Mutating a minibinder against an Aeropyrum thioesterase-like protein

The surface this binder covers is mostly β-sheet, with exposed isoleucine, valine and tyrosine side chains lying among charged residues and a few loop positions at the edges. It belongs to a fluoroacetyl-CoA-specific thioesterase-like domain-containing protein from Aeropyrum, and the sequence here may be a single domain of it.

Target sequence: MPPDLEGLEGFTCSKEWIAEEGHAALHLKHMGLQVLATPYMLLYGEVTARECLDQHLPAGMASVGVEALVRHLAPIPVGSRVMIEARIISVDGKGVSIVIRVKRHDGTLAGEIYHVRRIVRLEELKKRIKQPHS

The minibinder has 84 residues and faces the target with three strands and a loop near its N-terminus.

Starting binder: MSMNIKHLKAKSPLDEEIIRLLREVARKHRDRIEKGDLRVAVDLGPEGRAAFLARQKIDGKTTKIAKFVTLEELKEKLKELLKQ

This is the structural model for those sequences.
Amino acid sequence: MPPDLEGLEGFTCSKEWIAEEGHAALHLKHMGLQVLATPYMLLYGEVTARECLDQHLPAGMASVGVEALVRHLAPIPVGSRVMIEARIISVDGKGVSIVIRVKRHDGTLAGEIYHVRRIVRLEELKKRIKQPHS
Amino acid sequence: MSMNIKHLKAKSPLDEEIIRLLREVARKHRDRIEKGDLRVAVDLGPEGRAAFLARQKIDGKTTKIAKFVTLEELKEKLKELLKQ
């Protein structure tokens, strides 16, 4: 029996990440500063949120990202650990709003992301990919 | 039942006031919420930071707000909804 999607409001997942050297901000690397680039902070956050949501979806369904608002509040050194918390805060039809928080191991809030995912059937997504515009 | 009050934990009197205001919004706008004309969600984060989501349909027009706010800004947003 598939889970009640509105019953997911409040459901929270956490995942630890290591900021990888290959994800560093390139313009700062030339000045000897190795910090995580904002797009990769978003990548870590989106993966955490997707896993948190999609574990509840039945076979044949997945979610796709449709919105992200990113606030990069503090630098994250390459090689350091971050804890990313994703909380499902609103389910509205097939749209799911998720708040993601990125904390450095010292407790500093380094990022906040408002993320929206849309639940889709994989067969329907395949049809949309094959068409130029629909 | 699109309000997400049950998982909110008060850590301060301001948090308690926000949860109270959110309940008041849910009571005042019960019919709009049941009809799907209003949906509000909040999240109380660390360091006095919060998230505020509102989607409303007024006069056939749908507007959506999603933003990170301070707790004081969140209080003011909820009071604005109570004035509607």

All structures and binding effects here come from computational prediction, and none is an experimental measurement. Each design is made from, and compared with, the best one so far, called the template. Mutations are always in the binder.

1. The first design has phenylalanine in place of Glu47, a loop residue that grazes target Leu109, and aspartate in place of Leu53, which rests on target Ile89 and Tyr114 from strand 2. Predicted affinity is lower. Phe47 lies against Leu109, while Asp53 hydrogen-bonds to target Ser97 and Tyr114 but loses Ile89. Partly burying a carboxylate may cost more than those bonds repay, though the two mutations are not separated.

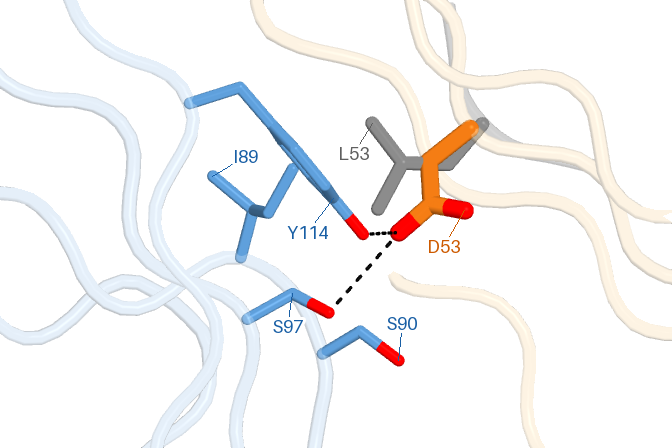
Aspartate in place of Leu53 near target Ile89, Ser97 and Tyr114, with the old side chain gray, the new one orange and target residues blue. Throughout, dashed lines are the polar contacts of just the one model drawn; the text counts only contacts that most of the models share.

2. Tyrosine goes in place of His7, a loop residue lying against target Gly10, and glutamate in place of Asp15, on helix 1 with no lasting target contact. The modelled interaction gets stronger, and this becomes the template. Tyr7 covers target Glu9 as well as Gly10, and binder Asn4 now also meets Glu9. Glu15 stays out of contact, so the larger ring is the likelier contributor, but neither mutation is tested alone.

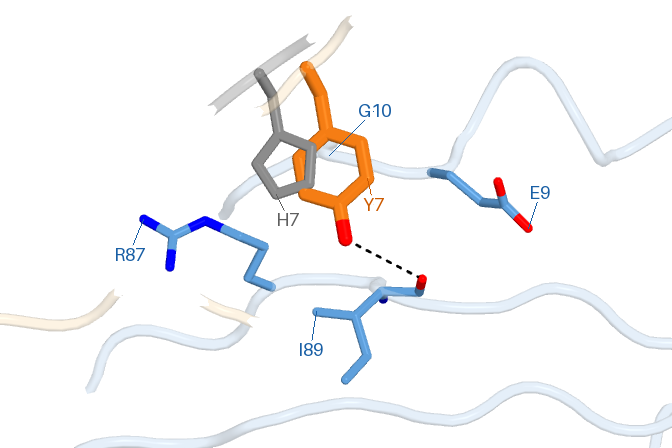
Tyrosine in place of His7, beside target Glu9 and Gly10.

3. Asp43 on strand 1 forms salt bridges with target Arg87 and Arg101 and touches Ile89 and Val99. With tyrosine in its place, predicted affinity is far lower, and the template stays. The binder can no longer be placed reliably. A bulky neutral ring probably cannot stand in for a small acid held between two arginines.

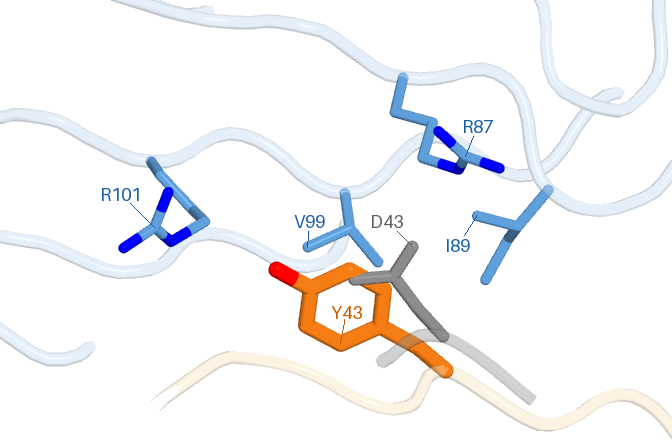
Tyrosine in place of Asp43, with target Arg87, Ile89, Val99 and Arg101.

4. Methionine goes in place of both Ala41 and Phe68. Ala41 on strand 1 only brushes target Ile89 and Ser90, whereas Phe68 on strand 3 nestles among target Arg71, Val99, Glu112, Ile113 and Tyr114. The modelled interaction gets much weaker. Met41 adds little, Met68 loses Arg71 and Ile113, and binder Asn4, Tyr7 and Arg39 each lose some packing. A flexible chain seems a poor substitute for the broad ring, although Met41 may share the blame.

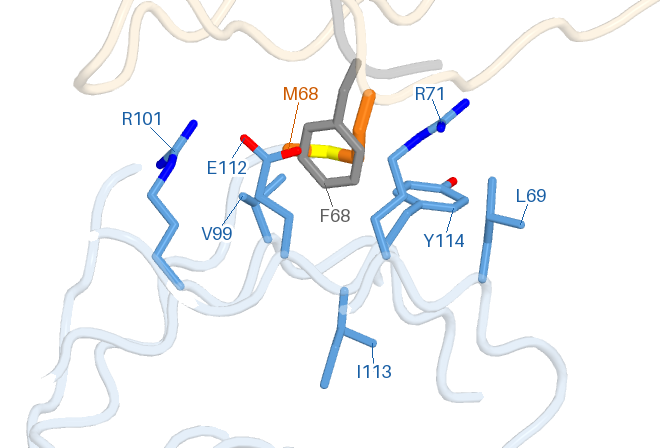
Methionine in place of Phe68, among target Arg71, Val99, Glu112, Ile113 and Tyr114.

5. This design puts alanine in place of Tyr7, the loop residue over target Glu9 and Gly10, and threonine in place of Lys64, which pairs with target Glu67 from strand 3. Predicted affinity comes out lower. Ala7 hardly reaches Gly10, Thr64 has no stable partner, and binder Leu53 leaves target Ile89 and Tyr114. Binder Met3 gains a backbone hydrogen bond with Glu9, and binder Arg55 packs against target Asp92, but these apparently cannot make up for the ring and the salt bridge together.

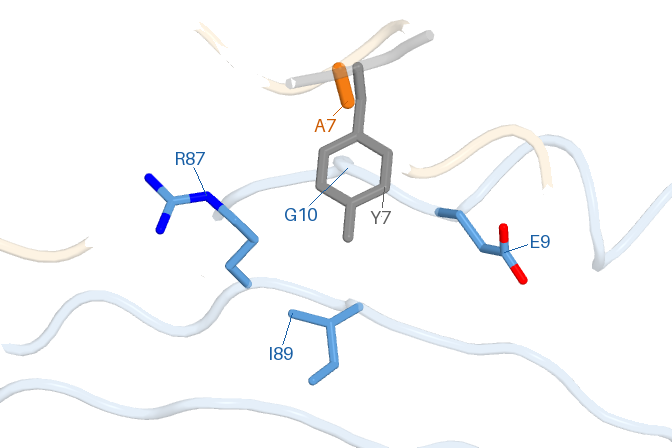
Alanine in place of Tyr7, beside target Glu9 and Gly10.

6. Glutamate goes in place of Ala51, a strand 2 residue just within reach of target Val99. The modelled interaction becomes far weaker, with no dependable bound structure to inspect. The likely problem is that a charge facing valine must shed water and gets little in return.

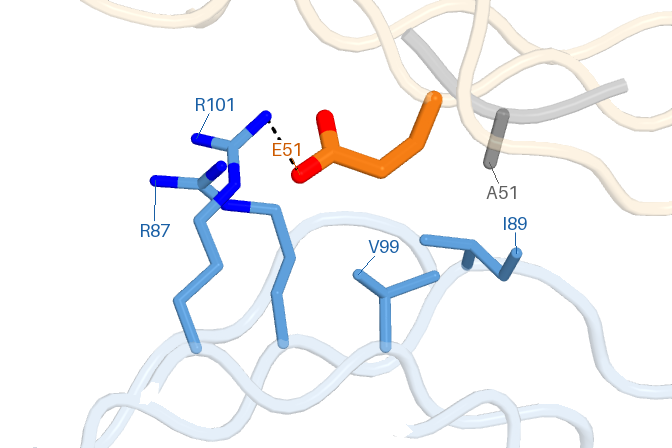
Glutamate in place of Ala51, with target Arg87, Ile89, Val99 and Arg101.

7. Leu44 on strand 1 makes only glancing contact with target Arg87. Glutamine in its place gives much lower predicted affinity and leaves the binding geometry uncertain. So slight a contact does not explain this. Perhaps the leucine supports the binder's own fold and thereby positions its neighbour Asp43.

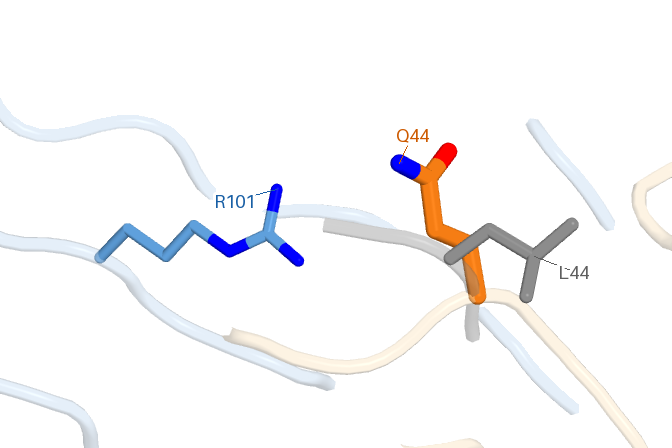
Glutamine in place of Leu44, near target Arg101.

8. Here arginine is in place of Ala41, which skims target Ile89 and Ser90, and methionine is in place of Leu53, which sits on target Ile89 and Tyr114. The modelled interaction gets weaker. Arg41 makes a salt bridge with target Glu9, hydrogen-bonds to the Ile89 backbone and packs against Ile89 and Ser90. However, Met53 keeps only Tyr114, and binder Asn4 loses Glu9. The new contacts may come at the expense of existing ones, and either mutation could be responsible.

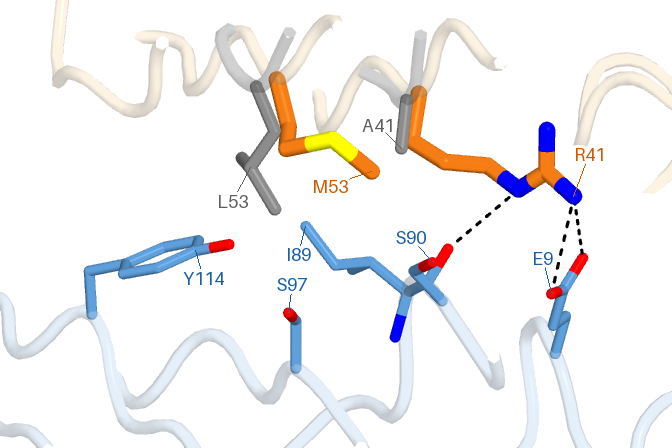
Arginine in place of Ala41 and methionine in place of Leu53, with target Glu9, Ile89, Ser90 and Tyr114.

9. Asparagine goes in place of Asp59, in a loop, and leucine in place of Lys77, on helix 2. Neither original residue has a persistent target contact. Predicted affinity is higher, and both mutations join the template. The new residues also stay off the target, while binder Pro46 gains target Leu109 and binder Leu53 loses target Ile89 and Tyr114. These contacts offer no clear explanation, so the effect may work through the binder's own structure.

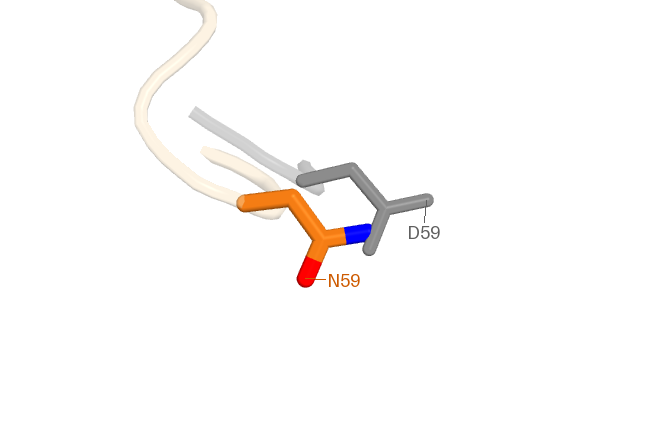
Asparagine in place of Asp59, with no target residue near enough to show.

10. The next design has phenylalanine in place of Arg39 and methionine in place of Arg49. Arg39 on strand 1 forms salt bridges with target Glu9 and Asp92 and hydrogen-bonds to the Val91 backbone. Arg49 on strand 2 pairs with target Glu112, close to the like charge of target Arg71. The modelled interaction is much weaker, and no trustworthy pose emerges. Losing salt bridges at both sites presumably outweighs any relief from repulsion, though each arginine's share is unknown.

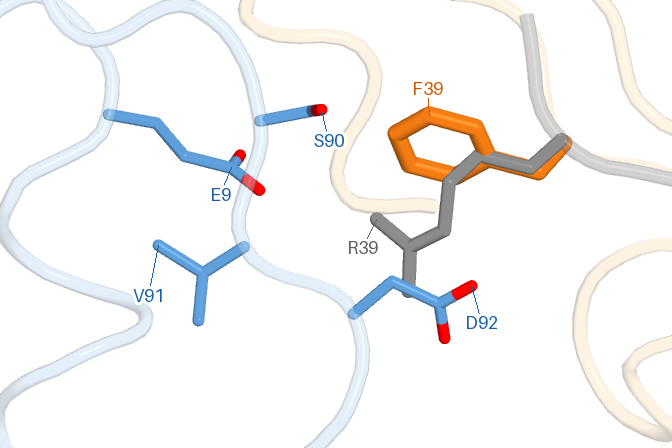
Phenylalanine in place of Arg39, near target Glu9, Val91 and Asp92.

11. Serine goes in place of Asn4, which leans on target Glu9 from the N-terminal loop. Predicted affinity is about the same, so the template keeps asparagine. Ser4 holds the contact and adds a hydrogen bond to Glu9, which may simply replace one with water.

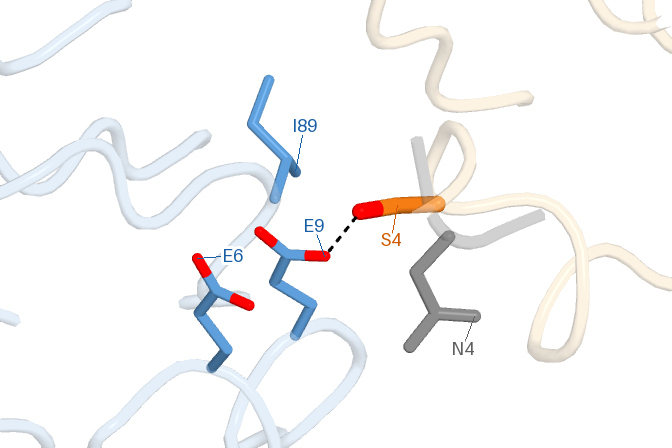
Serine in place of Asn4, with target Glu6, Glu9 and Ile89.

12. This design carries tyrosine in place of Ala41, now resting on target Ile89, and isoleucine in place of Ala66, which meets target Tyr114 from strand 3. Predicted affinity is far lower. Tyr41 spreads over target Glu9, Ile89 and Ser90, Ile66 keeps Tyr114, and binder Leu53 regains its contacts. Meanwhile binder Asn4 loses its packing with Glu9, as does binder Arg39 with target Asp92. Extra bulk at one or both positions may disturb how the sheets fit together.

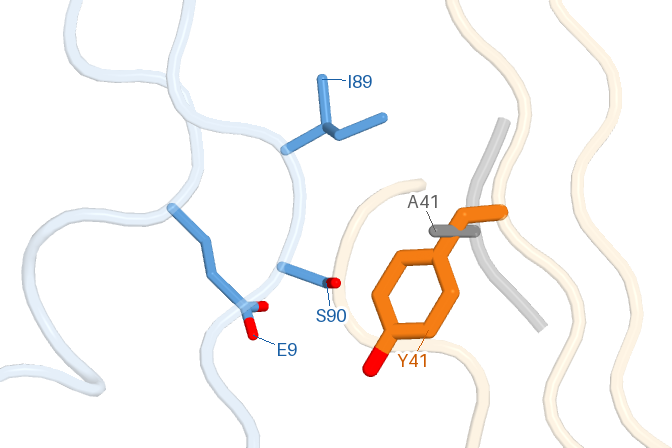
Tyrosine in place of Ala41, beside target Glu9, Ile89 and Ser90.

13. Phenylalanine in place of Glu47 is now combined with aspartate in place of Phe68. Glu47 lightly touches target Gly107 and Leu109, and Phe68 occupies its site among target Arg71, Val99, Glu112, Ile113 and Tyr114. The modelled interaction gets far weaker, and the binder's placement is unreliable. Asp68 is the natural suspect, since it removes the ring and brings a negative charge near Glu112. Still, both designs containing Phe47 do worse, so it cannot be cleared.

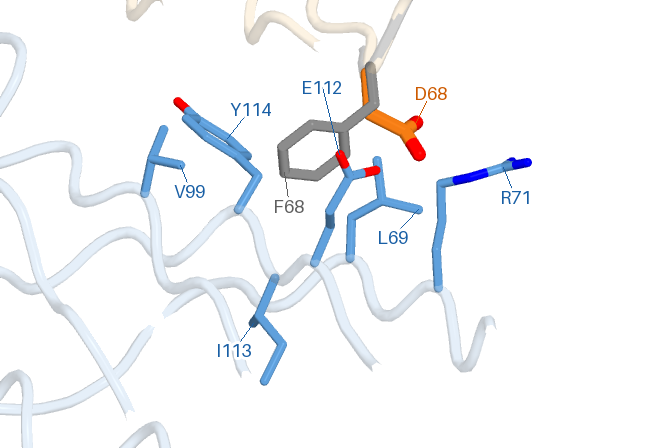
Aspartate in place of Phe68, laid onto the template's pose among target Arg71, Val99, Glu112 and Tyr114.

14. Phenylalanine goes in place of Leu38 on strand 1, and isoleucine in place of Lys75 on helix 2. Neither position consistently touches the target. The modelled interaction is essentially unchanged, and the template stays. Both new side chains remain out of contact. Binder Leu53 returns to target Ile89 and Tyr114, which suggests that this packing alone decides little.

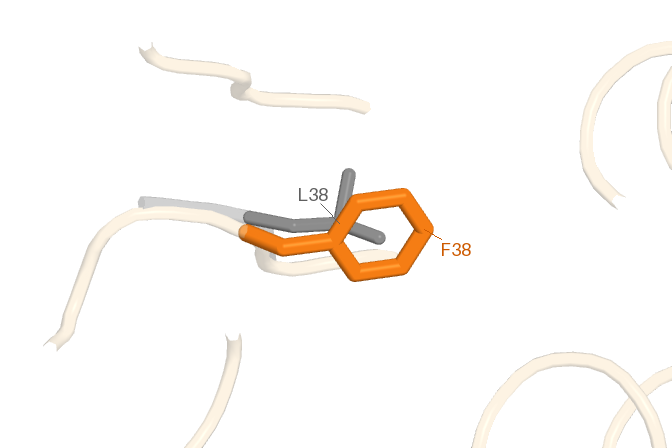
Phenylalanine in place of Leu38, with no target residue within drawing range.

15. Serine in place of Asn4, next to target Glu9, comes with glutamate in place of Asp43, which bridges target Arg87 and Arg101 and touches Ile89. Predicted affinity stays roughly level, and neither mutation is kept. Ser4 still meets Glu9. Glu43 lies on target Ile89 and Val99 and pairs only with Arg101, while binder Arg49 comes close to that arginine and loses its packing with target Glu112. Since Ser4 alone made little difference earlier, position 43 appears to accept either acid.

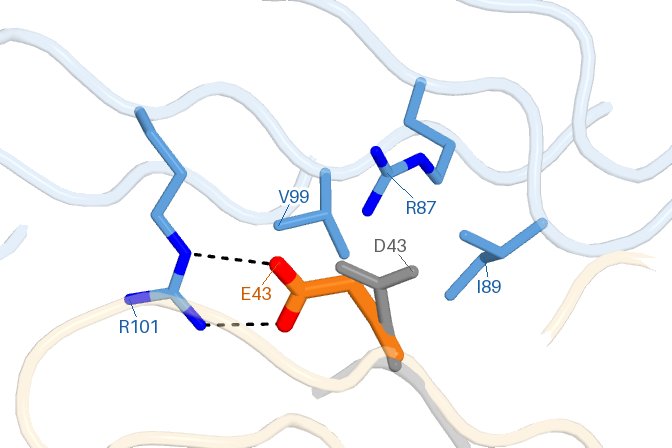
Glutamate in place of Asp43, with target Arg87, Ile89, Val99 and Arg101.

16. Phenylalanine goes in place of Ala51, which scarcely reaches target Val99 and Arg101 from strand 2. The modelled interaction gets stronger, and the mutation is kept. Phe51 lies across target Ile89, Val99 and Tyr114, and binder Phe68 additionally reaches target Leu69. The ring probably fills a hydrophobic space that alanine leaves open, which also fits the poor result with glutamate here.

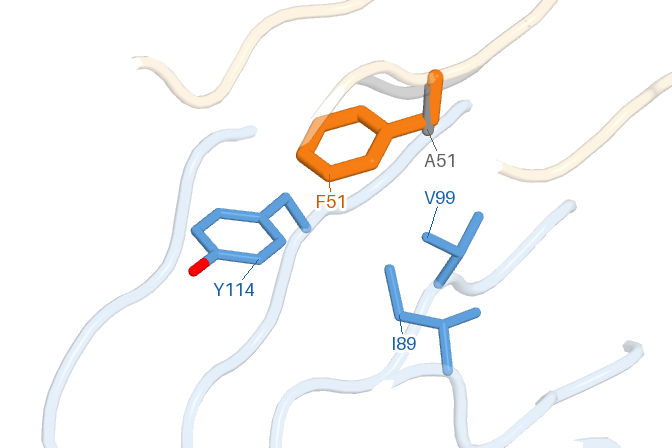
Phenylalanine in place of Ala51, with target Ile89, Val99 and Tyr114.

Design 16 is the best overall, with a confidently modelled interface and far higher predicted affinity than the starting binder. It carries tyrosine in place of His7, glutamate in place of Asp15, phenylalanine in place of Ala51, asparagine in place of Asp59 and leucine in place of Lys77.

Final binder: MSMNIKYLKAKSPLEEEIIRLLREVARKHRDRIEKGDLRVAVDLGPEGRAFFLARQKINGKTTKIAKFVTLEELKELLKELLKQ

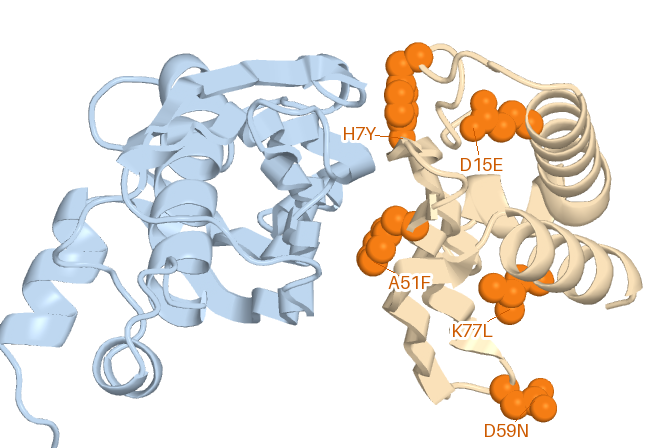
The final complex, with the target pale blue, the binder pale orange and side chains that differ from the start as orange spheres.

For this target, the predictions favor an aromatic centre surrounded by matched charges. Phenylalanines at binder positions 51 and 68 together cover target Ile89, Val99 and Tyr114, supported by leucine at 53 and small residues at 41 and 66. Around them, the favored pattern is an acid at 43 facing target Arg87 and Arg101, arginine at 39 for target Glu9 and Asp92, and arginine at 49 for target Glu112. Binder Arg55 and Lys64 add salt bridges to target Asp92 and Glu67 respectively, and tyrosine at 7 covers the edge around target Glu9 and Gly10.

The clearest things to avoid, each shown by a single mutation, are an acid at 51, an aromatic ring at 43 and glutamine in place of Leu44. Paired mutations argue less directly against enlarging Ala41 or replacing Phe68, Leu53 or the arginines at 39 and 49. Added contacts do not by themselves raise predicted affinity, so check whether a new side chain suits the surface it faces and leaves its neighbours' contacts intact.